Engineer: A phenylalanine on one of the target's helices lies among several binder side chains. The target is a prophage protein from Kordia, and the binder is a 70-residue minibinder.

Target sequence: MENKSIKTTFSLGKLYCSVFGHRYRVTKKVTSHINEYQCMLCNCEVTTDDKGKLTQLTPQLKDINETLTSFHKKKNHAF

Starting binder: ERERELRRMGRSLRRVARAYKSKLLEAEKEGKEEDARFLRKIIKDLRDYGRMLASVDPNFDLDAFLKILD

Predicted starting complex, target first:
């Protein structure tokens, strides 16, 4: 449904974000302290780092977050 | 099948625990107290996950796991 609109925003969004900053939305709640986010404009993906700040969602961090999500969901049953 | 899954979960959890403990020790050594405080919250969750895994997997060595985080 939104794929065409998203692709166009990707190009313009990167330029916009370089000037005005990102507009992040939570895409995944990993634990109560860690989330994954995606910028609504450029679609870059970030996550909570080990300092409580945001950092690029690298494949390594994605793997770590997947492990954490698995345990967090089992603890909470329905999350 | 289930035993294989539990062993995989244990290996992944220990790997994550070592990574975060290493970061906590680094933050404490550098005097970065706000970083350390945040990391301690994550480590508290990891202890809970270890206890949860131990409750369903008799082969998971909880004492050894908790020592990683000490």
């Amino acid at each position: 449904m939104e794929n065409k609109s998203i692709k166009t925003t990707f190009s313009l969004g990167k330029l916009y974000c370089s000037v005005f900053g990102h507009r992040y939305r939570v895409t995944k709640k990993v634990t109560s302290h860690i989330n994954e986010y995606q910028c609504m404009l450029c679609n870059c993906e970030v996550t909570t780092d080990d300092k409580g700040k945001l950092t690029q969602l690298t494949p390594q961090l994605k793997d770590i977050n997947e492990t954490l999500t698995s345990f967090h969901k089992k603890k909470n049953h329905a999350f | 099948e289930r035993e294989r899954e539990l062993r995989r979960m244990g290996r992944s959890l220990r790997r994550v625990a070592r990574a975060y403990k290493s970061k906590l020790l680094e933050a404490e050594k550098e005097g970065k107290e706000e970083d350390a405080r945040f990391l301690r919250k994550i480590i508290k969750d990891l202890r809970d996950y270890g206890r949860m895994l131990a409750s369903v997997d008799p082969n998971f060595d909880l004492d050894a796991f908790l020592k990683i985080l000490d």

How do they fit together?

Analyst: Every structure and outcome here is computed, with nothing measured in a lab. That residue is the target's Phe71, and it meets Met9 and Leu13 from the binder's first helix and Tyr49, Met52 and Leu53 from its second. Target Ile64, Thr67 and Leu68 extend this largely nonpolar surface. At the other end of the site, binder Phe38 lies against a more polar stretch around target Asp50 and Lys51.

Engineer: What does M52D do in the binder's second helix?

Analyst: It is predicted to be neutral. Methionine lies against target Phe71, Lys74 and Lys75, whereas the shorter aspartate touches target Phe79 instead. Binder Asp48 also loses its salt bridge to target Lys75, so these contacts seem dispensable or replaceable. The start remains the current lead.

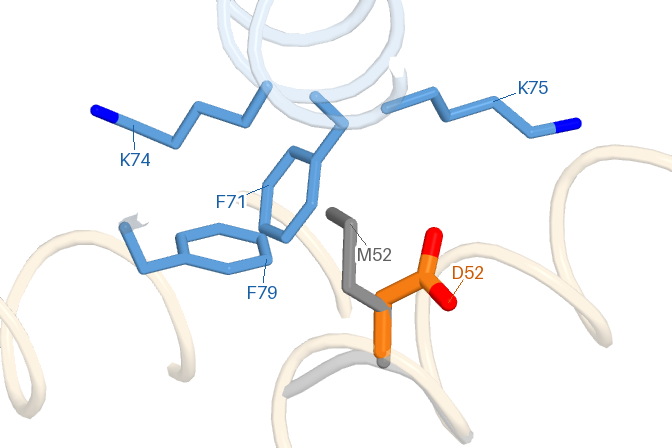
M52D, with the old side chain in gray, the new one in orange, and target Phe71, Lys74, Lys75 and Phe79 in blue. Each close-up shows one of several predicted models, with close polar atoms joined by dashes; the text goes by what most predictions agree on, which may be fewer bonds.

Engineer: How about Y20I in the first helix together with D48Y in the second?

Analyst: Predicted affinity decreases sharply. Binder Tyr20 originally grazes target Ile34, Ile64 and Leu68, while Asp48 pairs with target Lys75. The variant has no reliable placement on the target, and this pair alone cannot tell us which change is responsible.

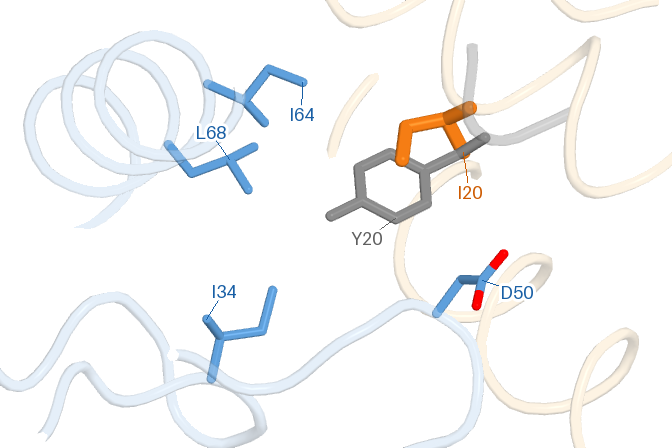
Y20I beside target Ile34, Asp50, Ile64 and Leu68.

Engineer: And S12A, in the first helix?

Analyst: The change is predicted to be tolerated, without displacing the current lead. Serine and alanine both rest on target Thr67, which suggests that the serine hydroxyl adds little.

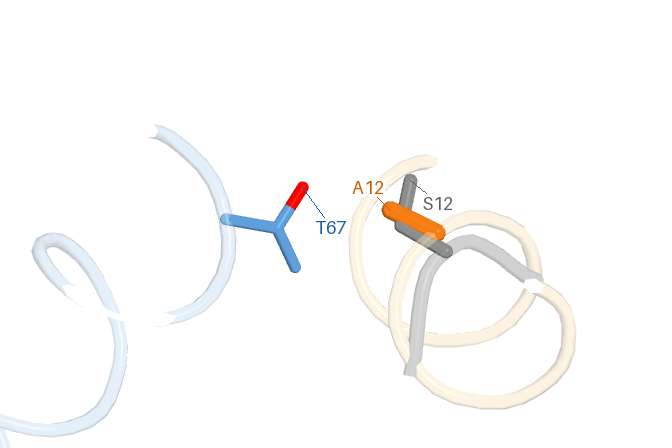
S12A next to target Thr67.

Engineer: What happens one residue along, with L13Y?

Analyst: That is predicted to be severely damaging. Leucine sits against target Phe71, and with tyrosine the binding arrangement becomes uncertain. A larger, rigid ring with a polar tip may fit poorly in this nonpolar space.

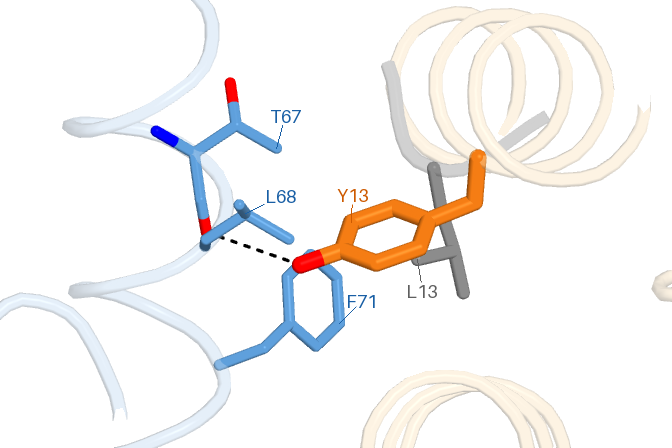
L13Y with target Thr67, Leu68 and Phe71.

Engineer: What about D48Y by itself?

Analyst: Predicted affinity decreases. Tyrosine still touches target Lys75 but cannot supply aspartate's charge pairing. Binder Met52 also loses target Phe71, although binder Ile42 gains target His33. The M52D variant loses the same salt bridge without penalty, so the ring's bulk may be part of the problem. The drop is smaller than with Y20I included, implying that Y20I adds harm.

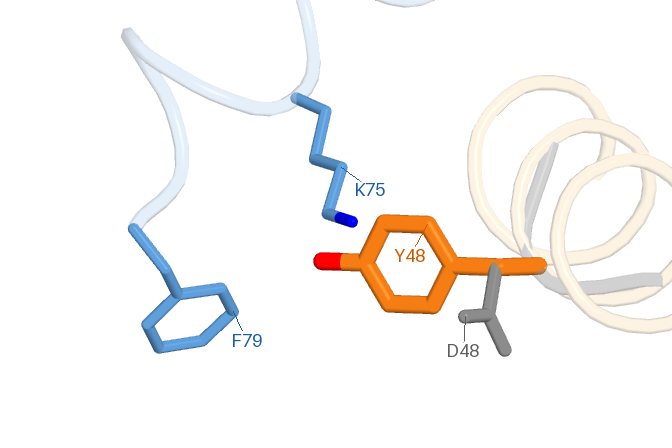
D48Y near target Lys75 and Phe79.

Engineer: How does A19Y fare in the first helix?

Analyst: It is predicted to be beneficial, and this variant becomes the current lead. Alanine has no consistent contact, whereas tyrosine reaches target Leu61 and Ile64. Binder Tyr20 also settles against target Leu68. Covering more hydrophobic surface plausibly outweighs the salt bridge lost between binder Lys23 and target Asp50.

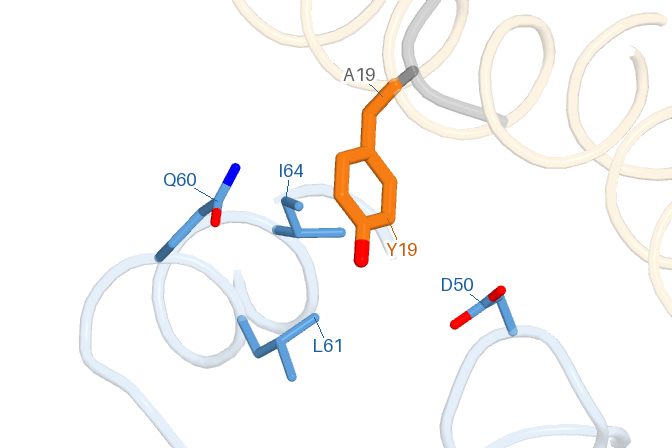
A19Y with target Asp50, Gln60, Leu61 and Ile64.

Engineer: With Tyr19 in place, what does V16T do a helical turn away?

Analyst: It is predicted to be deleterious, so valine stays. Valine touches target Ile64, Thr67 and Leu68, but threonine keeps only Leu68. Their shapes are similar, so the likely cost is a hydroxyl in a greasy patch. A new salt bridge from binder Arg15 to target Asp63 does not make up the loss.

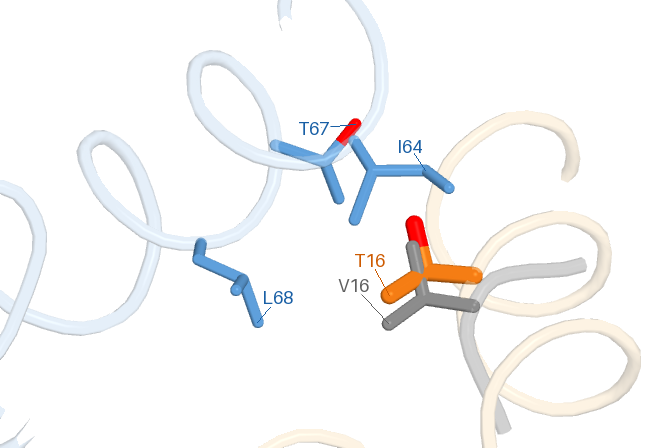
V16T beside target Ile64, Thr67 and Leu68.

Engineer: What about R7A in the first helix plus K67R in the third?

Analyst: Predicted affinity is essentially unchanged, and neither is kept. These binder positions make no stable contact with the target before or after.

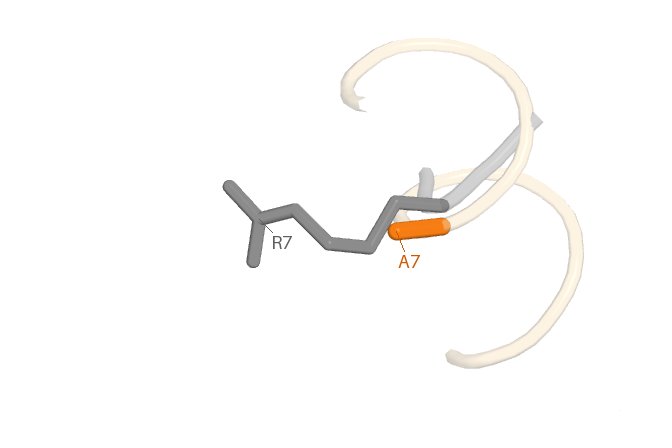
R7A, with no target residue near enough to be drawn.

Engineer: And L46I in the second helix, with D70N at the binder's tail?

Analyst: Predicted affinity increases, and both join the current lead. Leucine and isoleucine alike only brush target Leu68, and binder residue 70 has no steady contact in either form. Binder Tyr49, however, gains contact with Leu68 and a hydrogen bond to target His72. Isoleucine's branching might adjust the nearby packing, but the tail also loses a negative charge, and neither change can take the credit alone.

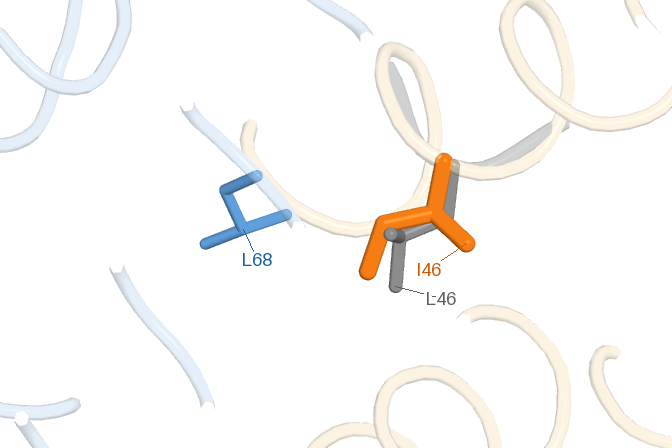
L46I next to target Leu68.

Engineer: What does K41N do in the second helix?

Analyst: It is predicted to be neutral, and lysine is retained. Both side chains lean on target His33, so that contact apparently needs neither length nor positive charge.

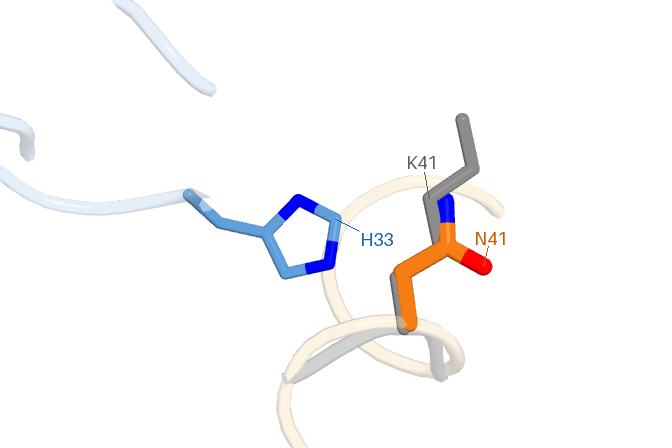
K41N beside target His33.

Engineer: Further along that helix, how about L53I?

Analyst: This is predicted to be tolerated, though the current lead keeps leucine. Isoleucine preserves the nonpolar contact with target Phe71. The hydrogen bond from binder Tyr49 to target His72 disappears, which suggests that it is not decisive by itself.

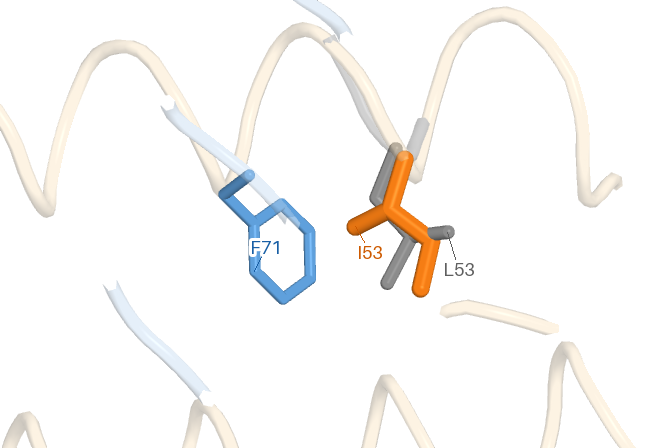
L53I with target Phe71.

Engineer: What happens with F38Y, also in the second helix?

Analyst: Predicted affinity decreases steeply. Phenylalanine nestles among target His33, Thr48, Asp50, Lys51 and Gly52. Tyrosine gains a hydrogen bond to the His33 backbone but loses the packing against His33 and Thr48. The pocket probably cannot take the extra hydroxyl without shifting the ring, so a new hydrogen bond can be a poor trade.

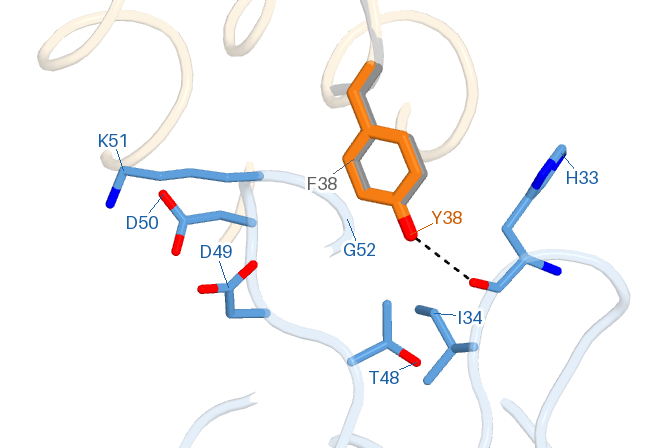
F38Y among target His33, Ile34, Thr48, Asp49, Asp50, Lys51 and Gly52.

Engineer: And K23S in the first helix combined with L53S?

Analyst: The pair is predicted to be damaging. Binder Ser23 keeps lysine's contact with target Asp50 and adds a hydrogen bond to it. Binder Ser53 hardly reaches target Phe71, and Tyr49 loses its bond to target His72. Since isoleucine is tolerated at 53, lost hydrophobic cover is a reasonable explanation, though neither serine is examined alone.

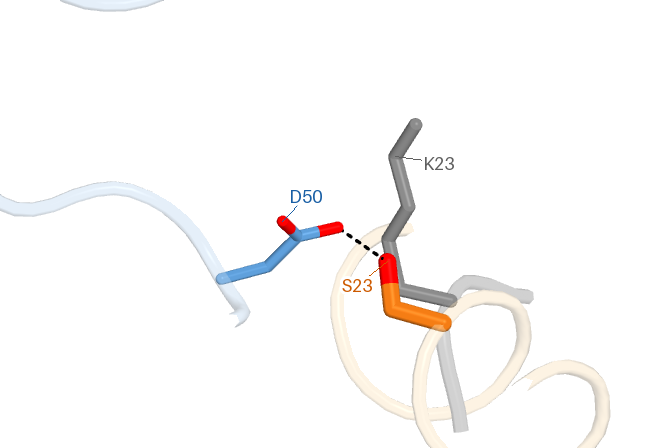
K23S next to target Asp50.

Engineer: What if L13Y comes with M52R?

Analyst: That variant is predicted to be strongly deleterious. Binder Tyr13 keeps target Phe71, touches Thr67 and hydrogen-bonds to Ser70, but Arg52 holds none of methionine's contacts. Binder Met9, Ser12 and Asp48 also lose their links to target Phe71, Thr67 and Lys75, respectively. Given L13Y's earlier result, the tyrosine may be disrupting its neighbours, while arginine's share is unclear.

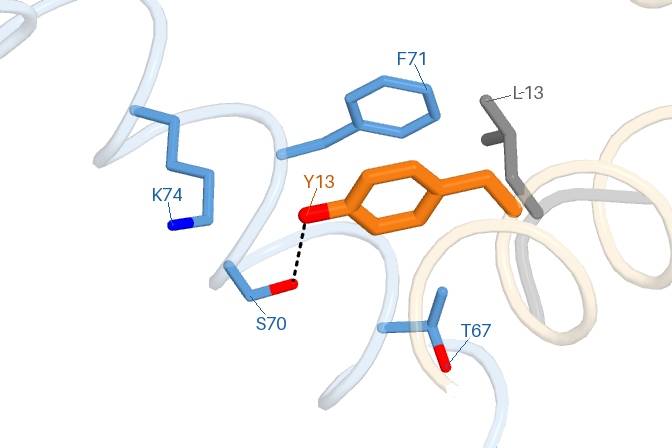
L13Y with target Thr67, Ser70, Phe71 and Lys74.

Engineer: How does L39T fare in the second helix?

Analyst: It is predicted to be advantageous and enters the current lead. Leucine simply rests on target Asp50, whereas threonine makes hydrogen bonds to that residue's backbone, including one from its own backbone. Binder Tyr20 also gains Asp50, although Phe38 loses target His33. A smaller, polar side chain may let this target loop approach more closely.

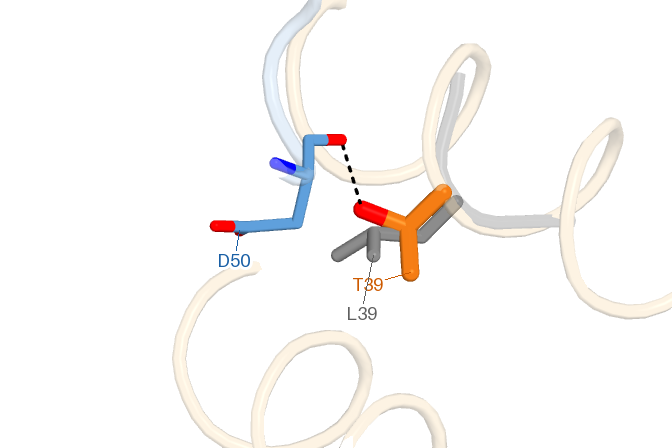
L39T beside target Asp50.

Engineer: What about Y19E and Y20G together in the first helix?

Analyst: Predicted affinity decreases greatly. In the current lead, Tyr19 covers target Leu61 and Ile64, and Tyr20 meets target Asp50, Ile64 and Leu68. The variant cannot be placed with confidence. Removing both rings probably strips away hydrophobic packing, and glycine may also loosen the helix, but the effects cannot be separated.

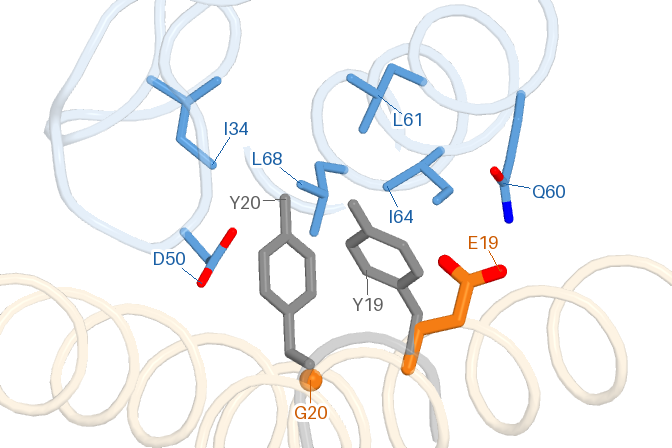
Y19E and Y20G laid onto the earlier design's pose, with target Ile34, Asp50, Gln60, Leu61, Ile64 and Leu68.

Engineer: And D35Y, early in the second helix?

Analyst: Predicted affinity holds about level, so aspartate stays. Tyrosine keeps the contact with target Lys51 and adds target Lys53. Touching another flexible lysine may simply be worth little.

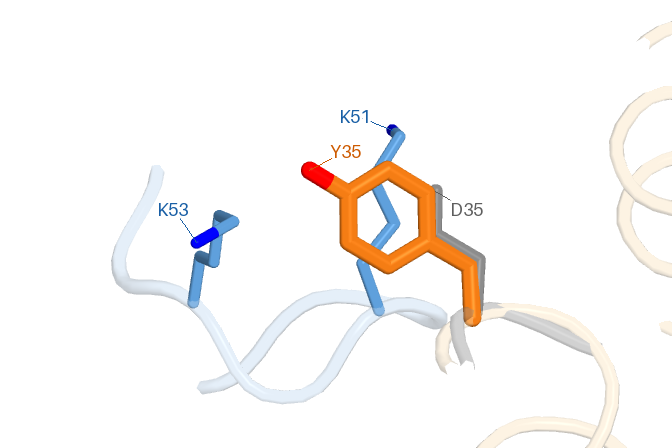
D35Y near target Lys51 and Lys53.

Engineer: Which design comes out best overall?

Analyst: The one carrying A19Y, L39T, L46I and D70N. Its predicted affinity is far above the start's, and its interface is modelled with confidence.

Final binder: ERERELRRMGRSLRRVARYYKSKLLEAEKEGKEEDARFTRKIIKDIRDYGRMLASVDPNFDLDAFLKILN

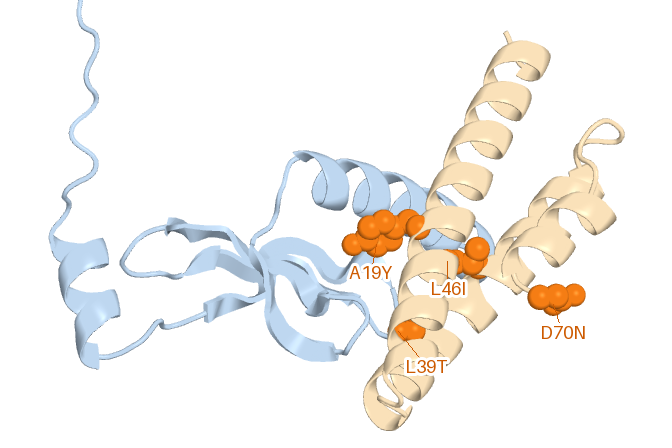
The final complex, with the target in pale blue, the binder in pale orange and side chains that differ from the start as orange spheres.

Engineer: So what does this target want from a binder?

Analyst: The predictions favor hydrophobic cover along the target helix from Leu61 to Phe71. On the binder, that means aromatic rings at 19 and 20, nonpolar valine at 16, leucine at 13 and leucine or isoleucine at 53, with Met9 and Tyr49 also meeting target Phe71. Binder Ile46 and Asn70 are supported only as a pair. At the target's Asp50 loop, the predictions favor phenylalanine at binder position 38 and a small hydrogen-bonding threonine at 39. Aspartate is preferred over tyrosine at 48, opposite target Lys75, while binder positions 12, 35, 41 and 52 show some latitude.

They argue against tyrosine at 13 or 38, a hydroxyl at 16, removing the rings at 19 and 20 together, and probably a small polar residue at 53. Added hydrogen bonds and salt bridges do not reliably raise predicted affinity when close nonpolar packing is given up with them.